# Side-chain swaps in a minibinder against formylmethionine deformylase

## The target and its site

The target was formylmethionine deformylase from Coriobacteriia, possibly a single domain of the full protein. Its site consisted of an exposed strand flanked by loops and a helix.

Target sequence: MIREIITDEEILSKPCDAATAADAAIADDLVETLLASDEAVCLAANQIGETKRIVAYLNEAGRPQVMYNPRVTQKLKPYTAVEACLSRDEPTAVTRYDWVRVSYEVLVDGELVERKKKIEGNAAQAVQHMIDHCEGILV

Starting sequence of the 68-residue minibinder: GVEEARAAIVEAFEEEKKRFPDLSNLRIKQLSENVLRVSFDVRGRRFSVPLPIDELVSQGRVRIMIFQ

Structure prediction before any mutation:
Amino acid sequence: MIREIITDEEILSKPCDAATAADAAIADDLVETLLASDEAVCLAANQIGETKRIVAYLNEAGRPQVMYNPRVTQKLKPYTAVEACLSRDEPTAVTRYDWVRVSYEVLVDGELVERKKKIEGNAAQAVQHMIDHCEGILV
Amino acid sequence: GVEEARAAIVEAFEEEKKRFPDLSNLRIKQLSENVLRVSFDVRGRRFSVPLPIDELVSQGRVRIMIFQ
């Protein structure tokens, strides 16, 4: 189901709960909502009103990638990022890392299975931005 | 220096503009010895943020990214 993108700061500012395999319907809605957007390259579950640690982003081939419970485990090459969210009035200047290793889970046959991935560039920035959403950080 | 910081911001703006064409009207104003104010329009809304020059020069790069 394609969901409305919410701007409610009360929801967006809550630290999100760990996701489980029972949250697969949320992940499906997240992917559908992301693919329906002409402009979004990433989306966190709290942006569709679900306070669970699930994010989706488009890889370089334009395919959606879903991460349950993502966390950055290594980071290199800091830079200043100016991030402007269309649902907010002011941009944020944040330190981002051009290279990250992300630990996360994927749903395989009804179970969450741990994965690790090295991500660079624009995708790395997007994942770091979405992890801030999972923490309830208004970016 | 300041010219390196300005160039990095211009490069970042032009790179994001390829992905997000509604980005326009970049302005960079030096507010103090170590602070640039960077502003630009996105879909008729003006965004502005101060950036420390020394951090931009030290890191050698900056990136601008529009999120929905």

All structures and binding effects described here were computed rather than measured, and they may be mistaken.

In the starting model, the binder's fourth strand paired with the target through backbone hydrogen bonds to Thr80, Val82, Ala84 and Leu86. Its side chains reached the target helix bearing Asn122, Gln125, Ala126 and His129. Around this pairing, target residues Glu39, Asp89 and Asp98 formed salt bridges with binder arginines.

A script chose the swaps, and each mutant was compared with the parent sequence, meaning the best design up to that point. Swapped residues always belonged to the binder.

## Arg19Asp and Arg43Asn

The mutant carrying Arg19Asp and Arg43Asn was disfavored by the calculation and was dropped. Binder Arg43, in a loop, had formed a salt bridge with target Glu39, whereas the neutral asparagine only grazed target Leu86. Arg19, in the binder's first helix, had brushed target Glu39 and Val41, and aspartate found no lasting partner. Losing positive charge near Glu39 was a plausible cost, though the two swaps were not separated.

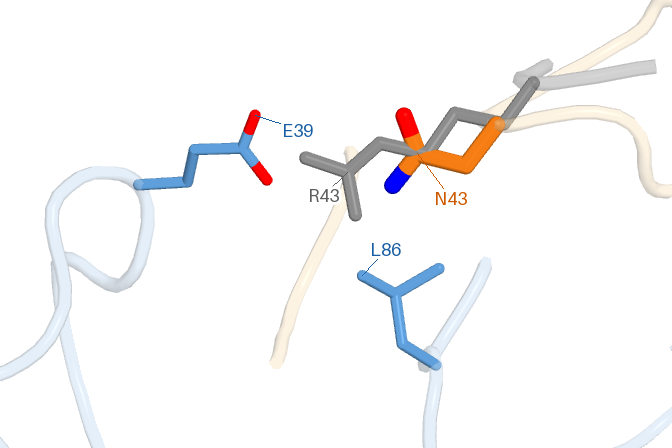
Arg43Asn near target Glu39 and Leu86, with the old side chain in gray, the new one in orange and target residues in blue. Each close-up shows one of several predicted models, with close polar atoms joined by dashes; some don't hold up in repeat predictions, and the text doesn't count them.

## Arg19Tyr and Phe20His

Arg19Tyr with Phe20His underperformed in silico, leaving the parent sequence unchanged. Tyrosine traded faint contacts with target Glu39 and Val41 for an equally faint one with Asn122. The binder's loop residue Phe20 had rested against target Glu39, which the smaller, more polar histidine hardly reached. That loss may have outweighed a new contact between binder Phe40 and target Ala84.

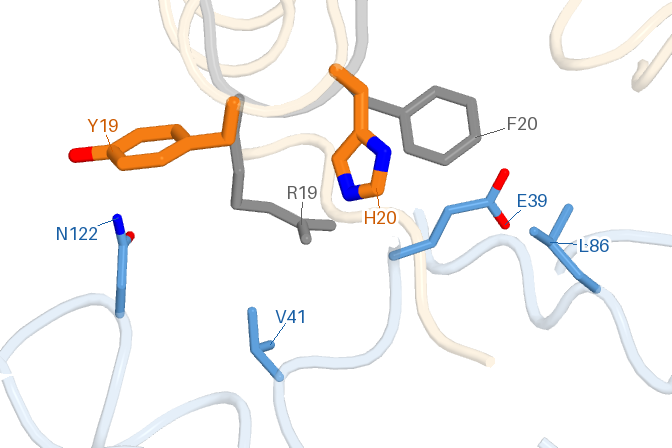
Phe20His and Arg19Tyr with target Glu39, Val41, Leu86 and Asn122.

## Met65Leu

On its own, Met65Leu was predicted to destabilize the complex and was not kept. Like methionine, leucine at this fourth-strand position bonded through its backbone to target Val82 and Ala84 and lay against Gln125. The differences appeared elsewhere, including lost packing of binder Phe67 on target Ala126 and of binder Phe47 on target Asp89. Branched leucine perhaps fitted less easily than flexible methionine and disturbed its surroundings.

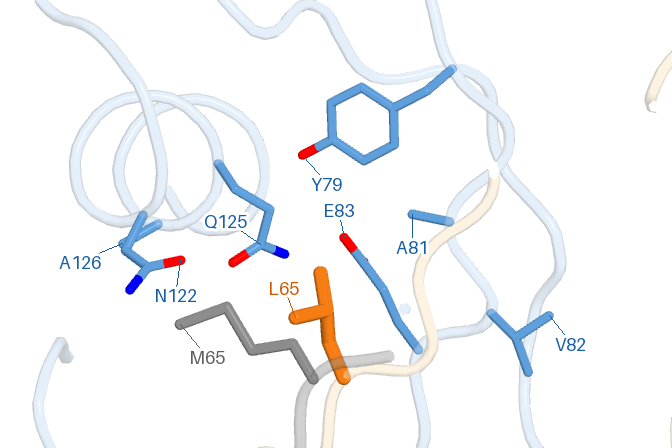
Met65Leu among target residues including Val82, Asn122, Gln125 and Ala126.

## Val42Phe and Val62Tyr

The calculation strongly disfavored Val42Phe with Val62Tyr, and both valines stayed. Val42, in the binder's second strand, had touched target Leu86, while Val62, in its fourth, had touched target Thr80. The mutant could not be placed reliably on the target, so its contacts were unknown. One or both aromatic rings may have been too bulky for the available space.

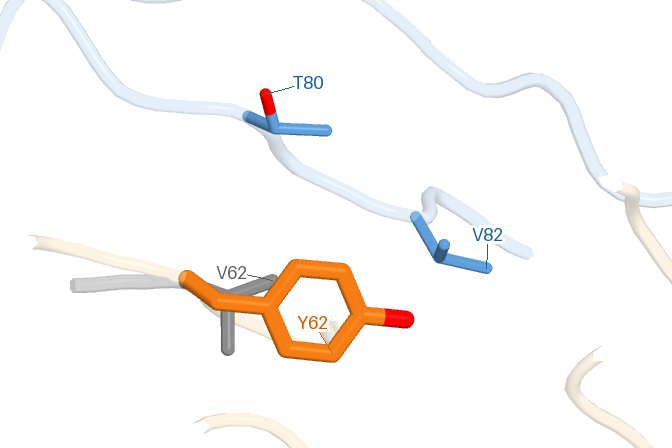
Val62Tyr with target Thr80 and Val82.

## Arg63Gln and Gln68Pro

The mutant with Arg63Gln and Gln68Pro outperformed in silico and became the parent sequence. In the fourth strand, glutamine preserved the backbone pairing with target Thr80 and Val82, the packing against Tyr79 and the hydrogen bond to Asn122. It gave up a salt bridge to target Asp98 and a hydrogen bond to the Gly121 backbone.

At the binder's C-terminus, proline exchanged a backbone hydrogen bond to target Gln47 for packing against Glu39 and Ala40. Proline restricts backbone motion and might have steadied the chain end, but neither swap could be credited alone.

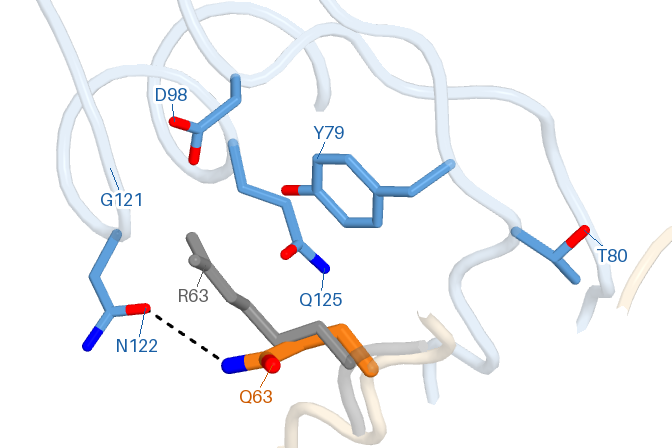
Arg63Gln with target Tyr79, Thr80, Asp98, Gly121, Asn122 and Gln125.

## Asp22Arg and Met65Leu

Together, Asp22Arg and Met65Leu were predicted to destabilize the complex greatly, and neither was retained. Arginine at loop position 22 turned a like-charge encounter with target Glu39 into a salt bridge. Leucine, however, lacked the contact with target Asn122 that methionine made in this parent sequence, and binder Arg45 lost its hydrogen bond to the target Leu86 backbone. An attractive new charge pair was thus no guarantee of a better prediction.

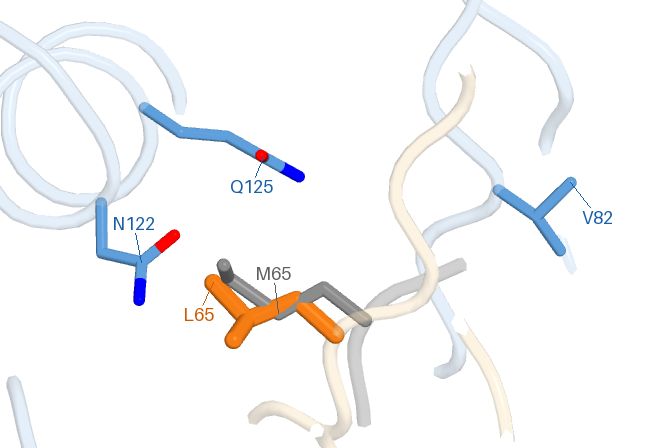
Met65Leu beside target Val82, Asn122 and Gln125.

## Val49Thr and Phe67Tyr

Combining Val49Thr with Phe67Tyr gave a mutant that underperformed in silico and was discarded. In the third strand, threonine kept valine's contact with target Val82 but touched Pro91 instead of Ala93. Phe67, in the binder's fourth strand, had nestled among target Cys42, Glu83, Cys85, Ala126 and His129. Tyrosine maintained the backbone bonds to target Ala84 and Leu86 but lost Cys85 and Ala126, suggesting that this pocket accommodated the added hydroxyl poorly.

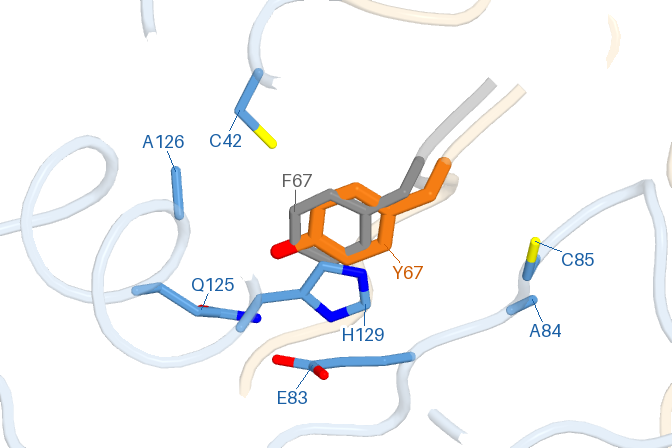
Phe67Tyr among target residues including Cys42, Cys85, Ala126 and His129.

## Gln59Ala and Phe67Tyr

Gln59Ala paired with Phe67Tyr was disfavored by the calculation, so the parent sequence stood. Gln59, in the binder's second helix, had hydrogen-bonded to both the backbone and side chain of target Thr80. Alanine's methyl group could do neither and kept only the packing against target Tyr79. Tyrosine held on to target Cys85 this time but again lost Ala126. Either swap could have contributed.

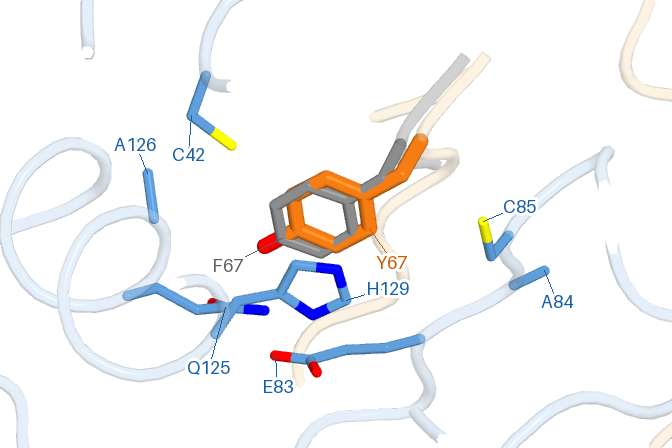
Phe67Tyr with target residues including Glu83, Cys85, Ala126 and His129.

## Leu56Ile

The single swap Leu56Ile was predicted to stabilize the complex and was carried forward. This second-helix residue had packed against target Thr80, and isoleucine touched it only lightly, so the direct contact did not explain the gain. Elsewhere, binder Phe20, Val49 and Gln59 gained contacts with target Leu86, Pro91 and Pro78, respectively. Moving the side-chain branch nearer the backbone may have let the binder settle differently across the site.

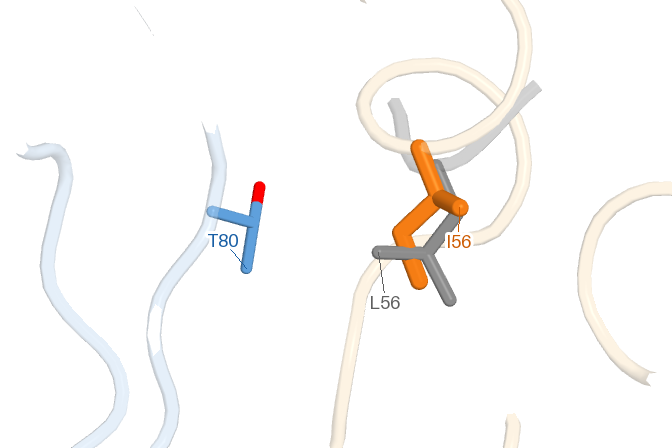
Leu56Ile next to target Thr80.

## Met65Leu and Pro68Val

Met65Leu with Pro68Val underperformed by a wide margin in silico and was set aside. The terminal valine touched target Ile5 and Ala40 in addition to proline's partner Glu39, and it restored the backbone hydrogen bond to Gln47. Meanwhile, leucine again missed target Asn122, and binder Val42 and Phe47 both came away from target Leu86. Leucine was a reasonable suspect, having been disfavored alone, but removing proline may have added to the cost.

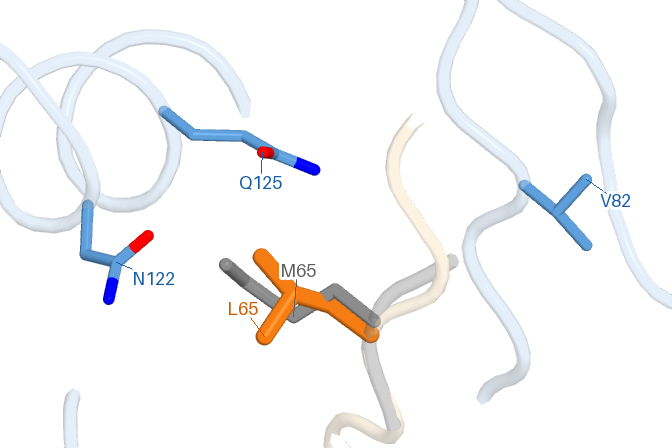
Met65Leu with target Val82, Asn122 and Gln125.

## Val62Leu

The calculation disfavored Val62Leu, and valine remained. Leucine still lay against target Thr80, but its neighbors in the binder's fourth strand lost packing, Gln63 with target Ala81 and Ile64 with target Val82. Valine is compact and well suited to strands, so the longer leucine may have unsettled the local fit.

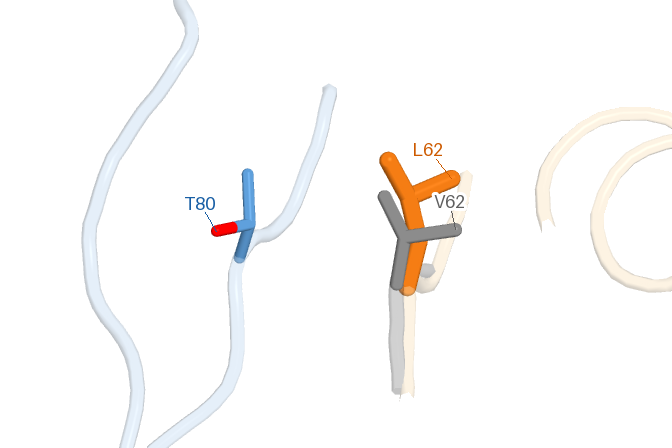
Val62Leu beside target Thr80.

## Val42His and Val62Leu

A large destabilization of the complex was predicted for Val42His with Val62Leu, and the mutant was rejected. Leucine still touched target Thr80, but histidine made no consistent target contact where valine had met Leu86. Binder Phe20 and Phe47 also lost target Leu86, and binder Phe40 lost target Val82. Because Val62Leu alone had cost less in the same parent sequence, the polar histidine probably added to the penalty by disrupting this hydrophobic cluster.

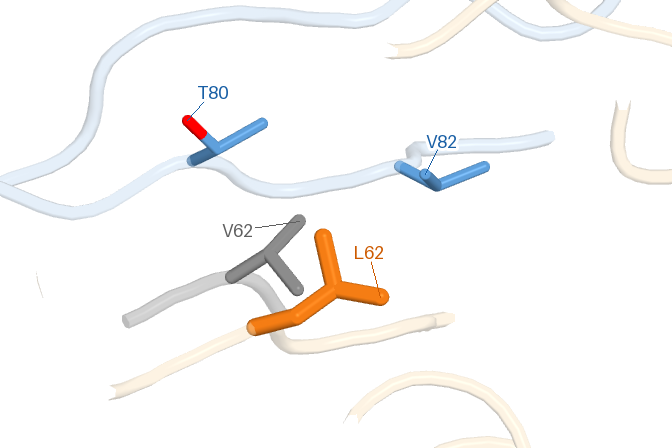
Val62Leu with target Thr80 and Val82.

## Arg45Trp

Arg45Trp underperformed the parent sequence in silico and was not adopted. From the third strand, arginine had hydrogen-bonded to the backbone of target Leu86 and Arg88 and formed a salt bridge with Asp89. Tryptophan found no stable partner, and binder Phe67 lost target Cys85. This target loop appeared to suit a long, positive hydrogen-bond donor better than a neutral aromatic side chain.

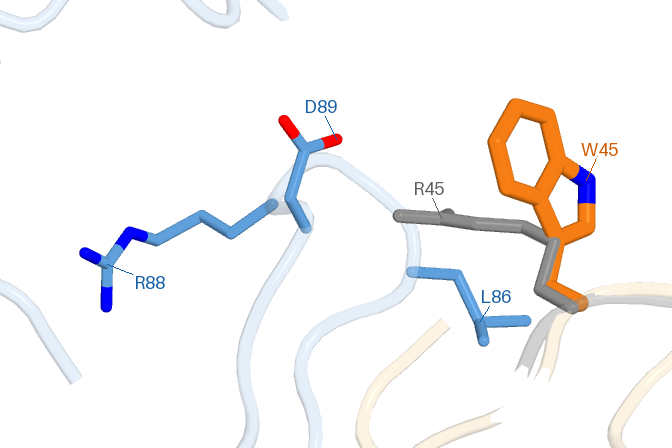
Arg45Trp with target Leu86, Arg88 and Asp89.

## Val62Ile and Phe67Tyr

The pairing of Val62Ile and Phe67Tyr was predicted to destabilize the complex and went no further. Isoleucine preserved the contact with target Thr80, while tyrosine lost target Cys85 and Ala126, and binder Phe20 lost target Leu86. The missing Ala126 contact was common to every mutant with Phe67Tyr, which implicated the hydroxyl, although that swap was never made alone.

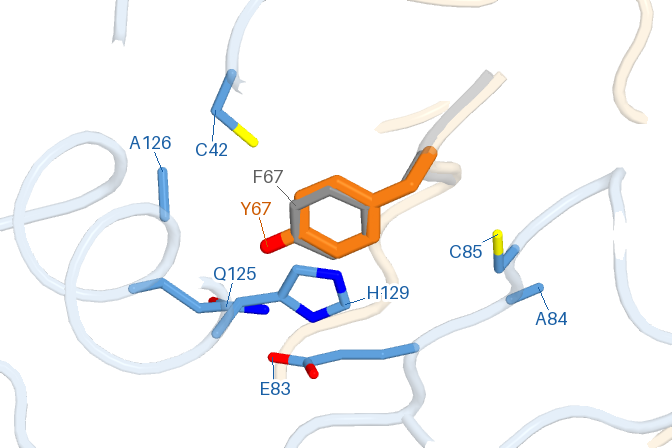
Phe67Tyr near target residues including Cys42, Glu83, Cys85 and Ala126.

## Arg43Val and Arg45Pro

Arg43Val with Arg45Pro was heavily disfavored by the calculation, and both arginines were kept. The swaps removed the side chains that had formed salt bridges with target Glu39 and Asp89. Proline also lacks a backbone amide hydrogen and could have distorted the binder's third strand. No dependable arrangement of the complex emerged, so these explanations remained tentative.

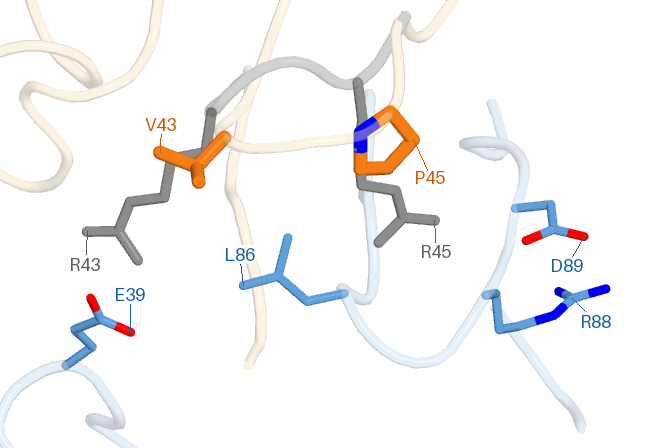
Arg45Pro and Arg43Val with target Glu39, Leu86, Arg88 and Asp89.

## Phe47Met and Gln59His

The calculation favored Phe47Met with Gln59His, and both swaps entered the parent sequence. In the third strand, phenylalanine had touched target Ala84, Leu86, Asp89, Glu90 and Pro91, of which methionine kept only Pro91. Histidine reproduced glutamine's packing against target Pro78 and Tyr79 and its hydrogen bonds to Thr80.

Target Thr80 also gained a backbone hydrogen bond with binder Arg61 and packing from binder Ile56, while losing binder Val62. Extended strand pairing might have offset the lost packing, but the contacts did not reveal which swap helped.

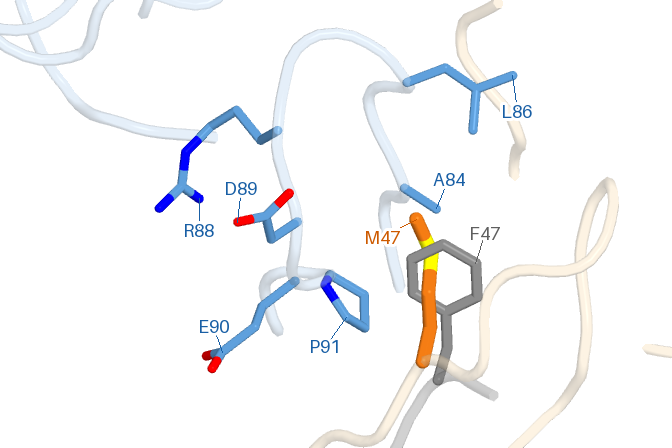
Phe47Met with target Ala84, Leu86, Arg88, Asp89, Glu90 and Pro91.

## The final design

The best design carried Phe47Met, Leu56Ile, Gln59His, Arg63Gln and Gln68Pro, and it far outperformed the starting sequence in silico.

Final sequence: GVEEARAAIVEAFEEEKKRFPDLSNLRIKQLSENVLRVSFDVRGRRMSVPLPIDEIVSHGRVQIMIFP

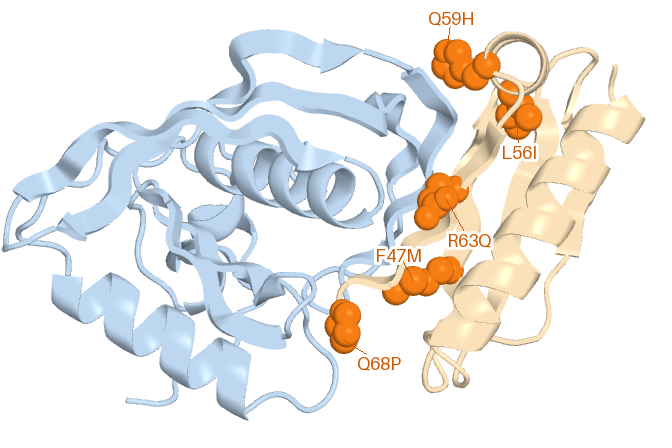
The whole final complex, with the target in pale blue, the binder in pale orange and side chains that differ from the start as orange spheres.

## What this target wanted from a binder

The predictions favored a binder strand paired with the target from Thr80 to Leu86, through the backbones of binder positions 61, 63, 65 and 67. Along it, they preferred compact valine at 62, flexible methionine at 65 and, less certainly, phenylalanine at 67 in the pocket by target Ala126. Glutamine at 63 and proline at 68 were favored as a pair.

Around that strand, the favored design covered target Val82, Leu86 and Pro91 with hydrophobic side chains, including a small valine at binder position 42. Isoleucine was preferred to leucine at 56, and methionine at 47 was favored together with a histidine at 59 that maintained the hydrogen bonds to target Thr80. Binder arginines at 43, 45 and 61 met target Glu39, Asp89 and Asp98, with the clearest evidence for Arg45.

The calculations argued against leucine at binder position 62 or 65 and against tryptophan at 45. On the evidence of combined swaps, they also discouraged bulky or polar rings at 42, tyrosine at 62 or 67, and stripping the arginines from 43 and 45.